# Fitting a nanobody to a DUF5318 protein

A surface that mixes aromatic and aliphatic side chains with acids and exposed backbone poses a chemical problem: a binder must cover the greasy parts without leaving buried polar groups unpartnered. The target here, a DUF5318 domain-containing protein from Actinomycetes, offered such a surface to a nanobody. All structures and binding outcomes were computed by a model, and none was measured experimentally.

Target sequence: MRTQRGLVDYALQRRALLAEVRSGRAGIDDVCDASPYLLRAAKFHGVATDVVCPMCRKEPLTHVYWVYGDEIKHMAGSARVPDELEAMAGTFGEFSVYQVEVCRTCSWNHLVAAFVMGKKGEAAPRRRRAVK

Starting nanobody: DVQLVESGGGLVQPGGSLRLSCAASGFTFSNYIMGWFRQAPGKEREFIGAIAWDGASTWYAYSEKGRFTISRDNSKNTLYLQMNSLRPEDTAVYYCAAGRNMDESGSNVKYWGQGTLVTVSS

Co-folded model of the target and the binder:
């Protein structure tokens, strides 16, 4: 999405976790544990991808976009499709988006990315959250 | 043997501040998303917010309205909750949570702490 800012990519953590599973240091049940809540969001609000699930290798992953922030009020904690995110970005001040991948077959799930969308207000406040 | 032990709770006046800590052991702390929940007597458990593995991303429930800040120190295996501008309605038991994913339902939480009581008295 062209309007996203402050992108944090979790690909390194994903690769490390998959390596732990392959070596036996993490169990399949520890990583294939998508909640019923996340699976429902994937079914009704998910976005299909062409990336095959790394665990079961039977199904492309689905992305779910969670939104949070004071500027979006009661929409905080909901799952949105990209068209909705773009509409919200044109309407509201800054809000955070958390992109999660999920396999609807084996329940693998992982954070993919985090970023900010919405009309830029105070430029400084959103960057202080990433001071780590 | 996994443990999450919260501390820093207590009695505080309205408008005051508290910093809660959650000490983790028995698992690789940096491999988990960490979060805070709370539960007032007779109420459902409520999500406060979460912080990703490396501390780079945080997300909060709307009801917190910017008064609470979550942080973590992976070198100390510790999760923190800074609470400012406390109100009587913030009185609750505060729980540390760990999971590979974290949402408002708490269904993905793999390990829960025992909780620490925060009382905000007028």
């Amino acid at each position: 999405m062209r309007t996203q800012r402050g992108l944090v990519d979790y690909a390194l953590q994903r690769r490390a976790l998959l390596a732990e599973v392959r070596s036996g240091r993490a169990g399949i049940d520890d990583v294939c544990d998508a909640s019923p809540y996340l699976l429902r969001a994937a079914k009704f609000h998910g976005v299909a991808t062409d990336v095959v699930c790394p665990m079961c290798r039977k199904e492309p992953l689905t992305h779910v976009y969670w939104v949070y922030g004071d500027e979006i009020k009661h929409m905080a904690g909901s799952a949105r499709v990209p068209d909705e995110l773009e509409a919200m970005a044109g309407t509201f001040g800054e809000f955070s988006v958390y992109q999660v991948e999920v396999c609807r077959t084996c329940s693998w799930n992982h954070l993919v990315a985090a970023f900010v969308m919405g009309k830029k207000g105070e430029a400084a406040p959103r960057r202080r959250r990433a001071v780590k | 043997d996994v443990q999450l032990v919260e501390s820093g709770g207590g009695l505080v006046q309205p408008g005051g501040s508290l910093r809660l800590s959650c000490a983790a052991s028995g698992f690789t702390f940096s491999n988990y998303i960490m979060g805070w929940f709370r539960q007032a007597p007779g109420k459902e458990r409520e999500f406060i917010g979460a912080i990703a593995w490396d501390g780079a991303s945080t997300w909060y429930a709307y009801s917190e309205k910017g008064r609470f800040t979550i942080s973590r120190d992976n070198s100390k295996n510790t999760l923190y909750l800074q609470m400012n501008s406390l109100r009587p309605e913030d009185t609750a038991v505060y729980y540390c949570a760990a999971g590979r994913n974290m949402d408002e339902s708490g269904s993905n939480v793999k390990y829960w702490g025992q909780g620490t009581l925060v009382t905000v008295s007028s």

Numbering runs sequentially along each chain, without an antibody scheme. Each step made one substitution in the reference, meaning the best design so far. Substituted residues belong to the nanobody, and the residues they touch belong to the target.

## The CDR2 and CDR3 loops

The first step, A52Y, replaced a CDR2 alanine that had no steady contact with the target. The predicted interface was worse than that of the reference. The model could not place the variant reliably, so crowding by the larger ring was only a possible explanation.

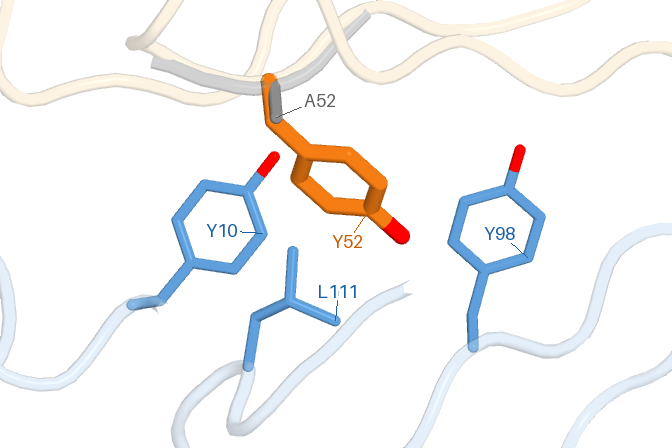
A52Y laid onto the reference pose, with the old side chain gray, the new one orange, and target Tyr10, Tyr98 and Leu111 blue. Only one of the repeated predictions is pictured each time, with dashes for its possible hydrogen bonds; only those that persist from model to model count as bonds in the text.

N101D put an acid in place of a CDR3 asparagine that grazed Leu38, Val100 and Asn109. Predicted affinity stayed about level, and the reference was kept. In a shifted pose, Asp101 hydrogen-bonded to Ser35 and lay against Trp66, while binder Arg100 bonded to the backbone of Asp30. One arrangement had apparently been traded for another of similar worth.

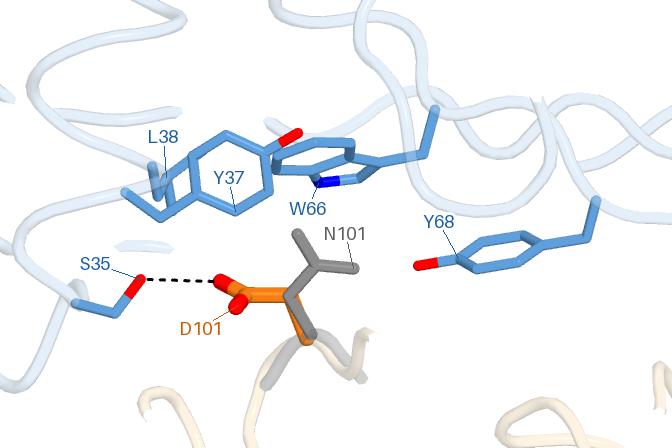
N101D near target Ser35, Leu38 and Trp66, with the old binder laid onto the new pose.

W53D exchanged a CDR2 tryptophan resting on Leu111 for aspartate. This binder was expected to grip more loosely than the reference. No dependable pose emerged, but a small charged group was probably a poor partner for leucine.

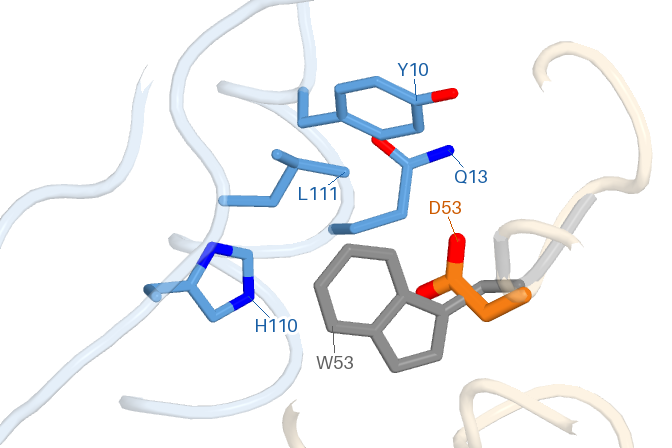
W53D laid onto the reference pose, near target Tyr10, His110 and Leu111.

W59M replaced another CDR2 tryptophan, which leaned on Tyr68. The modelled interface came out worse. The variant's position was uncertain, though a flexible methionine plausibly could not reproduce the broad face of the indole ring.

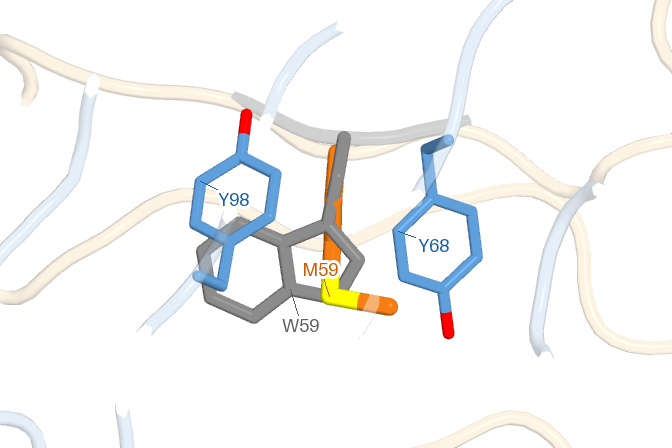
W59M laid onto the reference pose, beside target Tyr68 and Tyr98.

R100G removed a CDR3 side chain that only brushed Leu17, Asp30 and Asp33. Computed affinity fell, and no trustworthy pose was found. Arginine may have attracted the two acids even without close contact, or glycine may have made the loop too mobile.

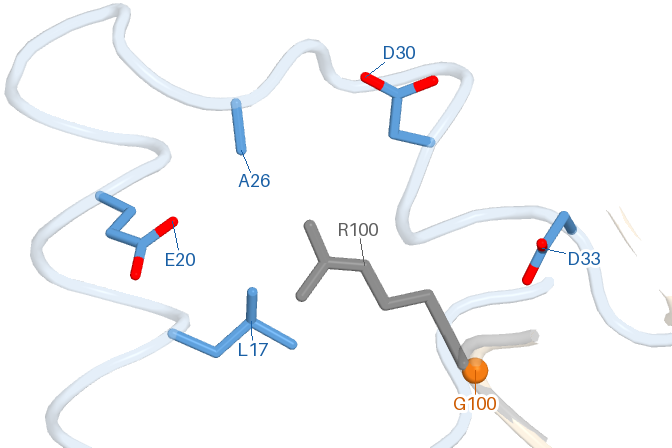
R100G laid onto the reference pose, near target Leu17, Asp30 and Asp33.

D103R reversed the charge of a CDR3 aspartate lying against Tyr37. The predicted hold was looser than that of the reference. Without a reliable pose, the effects of charge and length could not be separated.

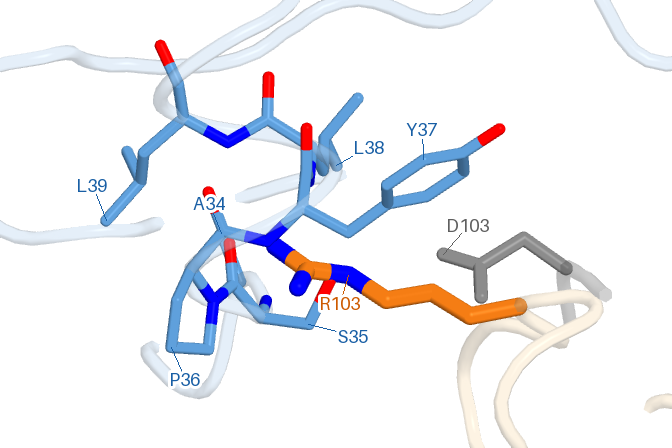
D103R laid onto the reference pose, near target Ser35, Tyr37 and Leu38.

N108D altered a CDR3 asparagine that touched and hydrogen-bonded to Ser35. The interface was predicted to be worse, and its geometry remained unresolved. Aspartate has nearly the shape of asparagine, so the added charge or the lost hydrogen-bond donor was the likely cause.

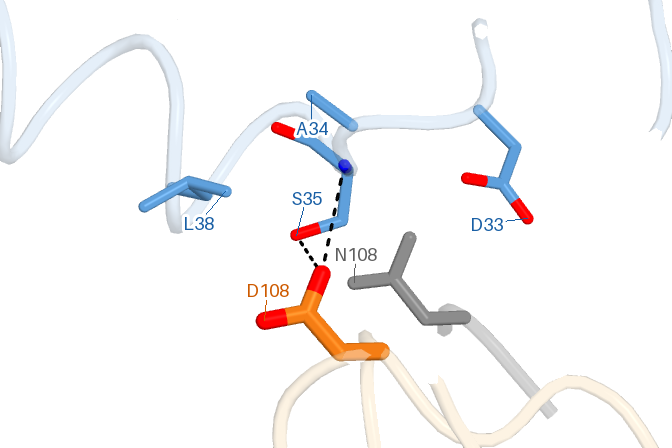
N108D with target Asp33, Ala34 and Ser35.

## CDR1 and CDR2 near target Gln13

W53F, still on the starting design, put a smaller aromatic ring where tryptophan met Leu111. Predicted affinity rose, and the variant became the reference. The pose shifted, setting Phe53 against Tyr10, Gln13 and His110. Binder Ile33 now reached Leu111, Phe47 reached Tyr68, and Arg100 reached Leu17. Taken with the aspartate result, this suggested that the position suited a nonpolar ring compact enough to let the surrounding surfaces meet.

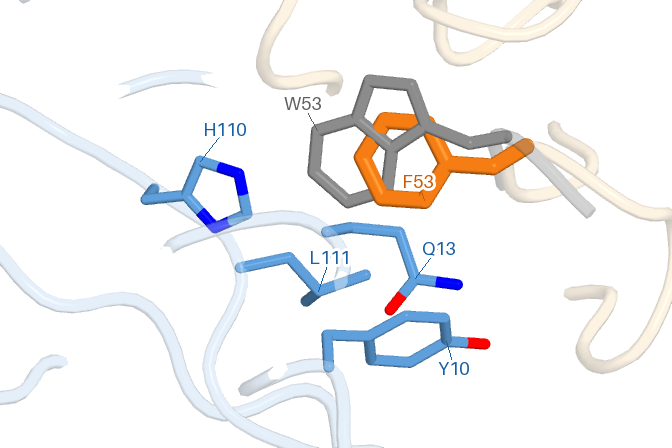
W53F with target Tyr10, Gln13, His110 and Leu111.

N31F replaced a CDR1 asparagine that hydrogen-bonded to Glu20. The binder was expected to grip far more tightly, and W53F+N31F became the reference. Phe31 lay across Ala16, Leu17 and Glu20 on a target helix, and binder Lys110 gained contact with Asp30. Covering this largely nonpolar patch was probably worth more than a hydrogen bond that water could also supply.

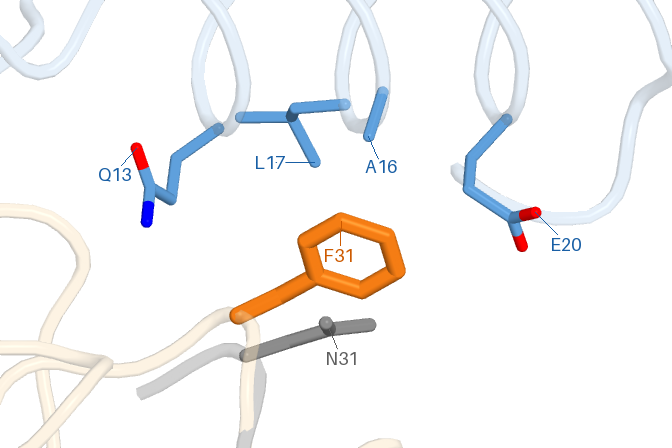
N31F with target Ala16, Leu17 and Glu20.

## CDR3 near target Tyr37 and Tyr68

D103R was tried again in this background, where Asp103 touched both Tyr37 and Trp66. The predicted interface was far worse than that of the reference. Arginine kept both contacts, and binder Arg100 gained one with Asp33. However, binder Asn101 lost Val100 and Asn109, and Glu104 lost its backbone hydrogen bond to Tyr68. The cost seemed to lie in disturbing neighbours along the loop.

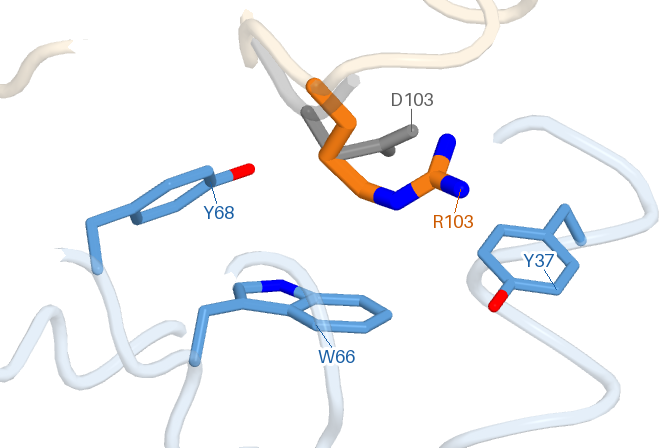
D103R with target Tyr37, Trp66 and Tyr68.

S107N enlarged a serine that hydrogen-bonded to Ser35. Computed affinity dropped sharply. Asn107 made a backbone hydrogen bond to Ser35 and touched Tyr37, but binder Phe47, Arg100 and Asp103 parted from Tyr68, Leu17 and Trp66, respectively. The extra bulk may have kept the nanobody from seating closely.

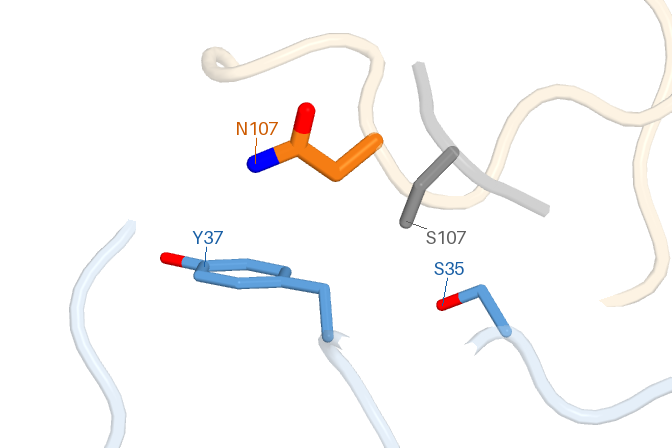
S107N with target Ser35 and Tyr37.

E104R reversed the charge of a glutamate that rested on Gly77 and made a backbone hydrogen bond to Tyr68. The modelled grip tightened, making W53F+N31F+E104R the reference. Arg104 preserved both contacts and added a hydrogen bond to the backbone of Ala76. Arginine can donate to a carbonyl oxygen, as a carboxylate cannot, which likely explained the gain.

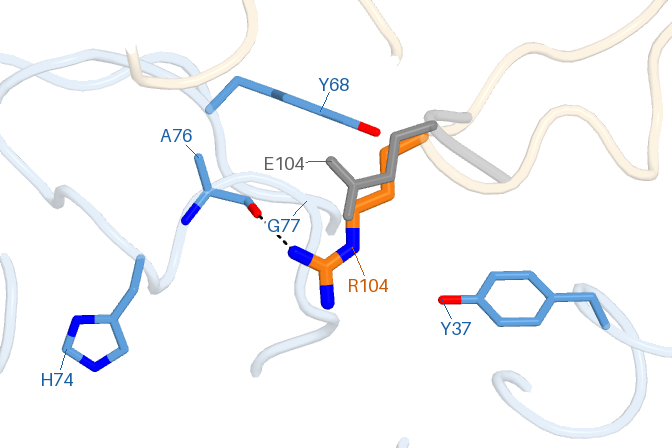
E104R with target Tyr68, Ala76 and Gly77.

## The target's strands and adjoining loops

A52Y returned on the new reference, where Ala52 sat against Tyr10. The computed interface was far worse. Tyr52 touched Tyr10 and Leu111, but the pose moved. Although CDR3 gained contacts, binder Ser30 and Phe31 lost Gln13, and Phe53 lost His110. Both attempts at this position were consistent with too little room for a ring.

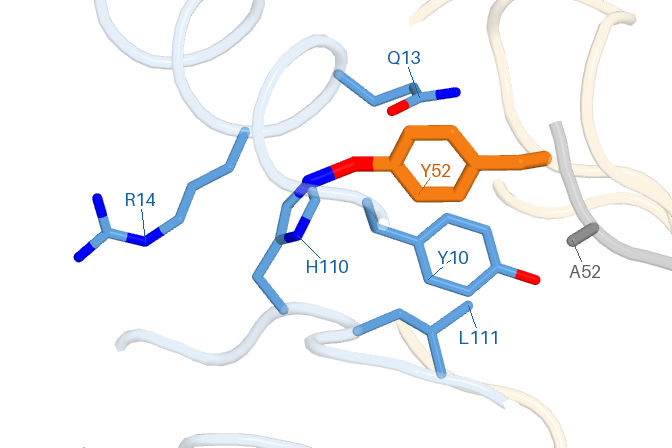
A52Y with target Tyr10, Gln13, His110 and Leu111.

N101L replaced an asparagine that by now hydrogen-bonded to Tyr98 and Asn109 and touched Val100. Predicted affinity was greatly lowered. Leucine nestled among Leu38, Val100 and Leu111 but gave up both bonds, and among other changes binder Lys65 lost its backbone bond to Asp70. Nonpolar contact apparently could not replace hydrogen bonding here, which also fitted the earlier tolerance of aspartate.

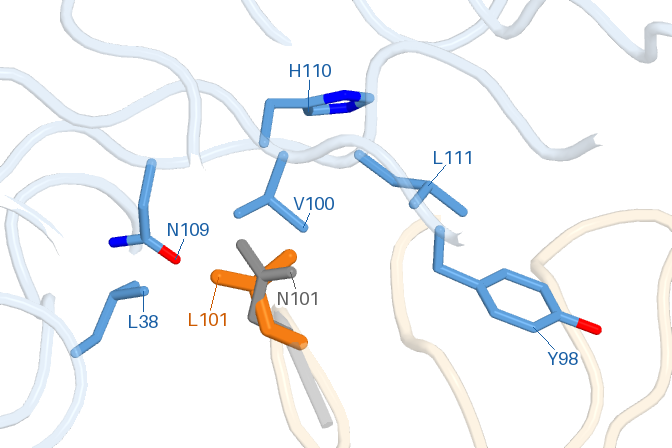
N101L with target Leu38, Tyr98, Val100, Asn109 and Leu111.

N108Y changed an asparagine that lay against Ala34 and Ser35, hydrogen-bonding to Ser35 and to the backbone at Asp33 and Ser35. The binder was expected to hold far more loosely. Tyr108 touched Ser35, Leu38 and Trp66 and bonded to Trp66, but the original bonds disappeared. Binder Arg100 changed partners, and Ser30 and Phe31 lost Gln13. Together with N108D, this pointed to a need for a small neutral amide.

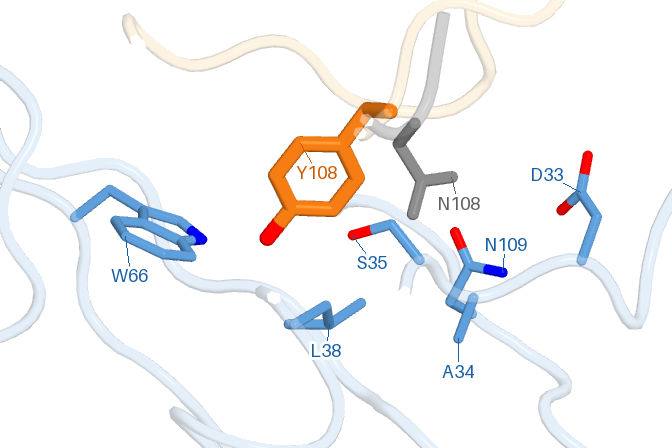
N108Y with target Asp33, Ser35, Leu38 and Trp66.

W59H shrank the ring that spanned Tyr68, Tyr98 and Ala114. The predicted interface was far poorer than that of the reference. His59 kept both tyrosines and hydrogen-bonded to Tyr98, but no longer reached Ala114. Binder Ala56 lost Val8, Lys65 lost Asp70, and Arg100 traded Leu17 for other contacts. As with methionine, the missing breadth of the indole was the probable cause.

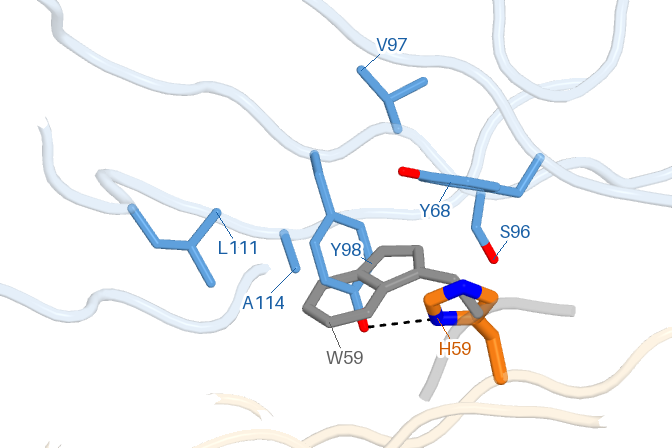
W59H with target Tyr68, Tyr98 and Ala114.

## The whole interface

The best design was N31F+W53F+E104R. It had a confidently modelled interface and was predicted to bind far better than the starting nanobody.

Final nanobody: DVQLVESGGGLVQPGGSLRLSCAASGFTFSFYIMGWFRQAPGKEREFIGAIAFDGASTWYAYSEKGRFTISRDNSKNTLYLQMNSLRPEDTAVYYCAAGRNMDRSGSNVKYWGQGTLVTVSS

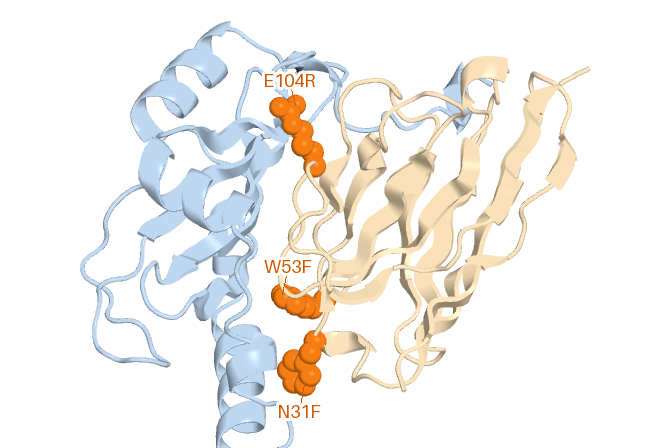
The final complex, with the target pale blue, the binder pale orange, and the side chains of N31F+W53F+E104R as orange spheres.

The predictions favored aromatic rings sized to their sites: binder Phe31 on the helix at target Ala16 and Leu17, Phe53 beside Tyr10 and His110, and the broader Trp59 across Tyr68, Tyr98 and Ala114. Binder position 52 did better with alanine than with tyrosine.

In CDR3, they favored polar side chains with well-placed partners. Binder Asn101, Ser107 and Asn108 supplied hydrogen bonds, Arg104 reached the target backbone, and Arg100 and Lys110 formed salt bridges in the acidic patch of target Asp30 and Asp33.

The changes to avoid, according to the predictions, were an acid at binder position 53 or 108, added bulk at 52, 107 or 108, a smaller side chain at 59, glycine at 100, leucine at 101, and arginine in place of Asp103. New contacts tended to help only when the surrounding ones survived.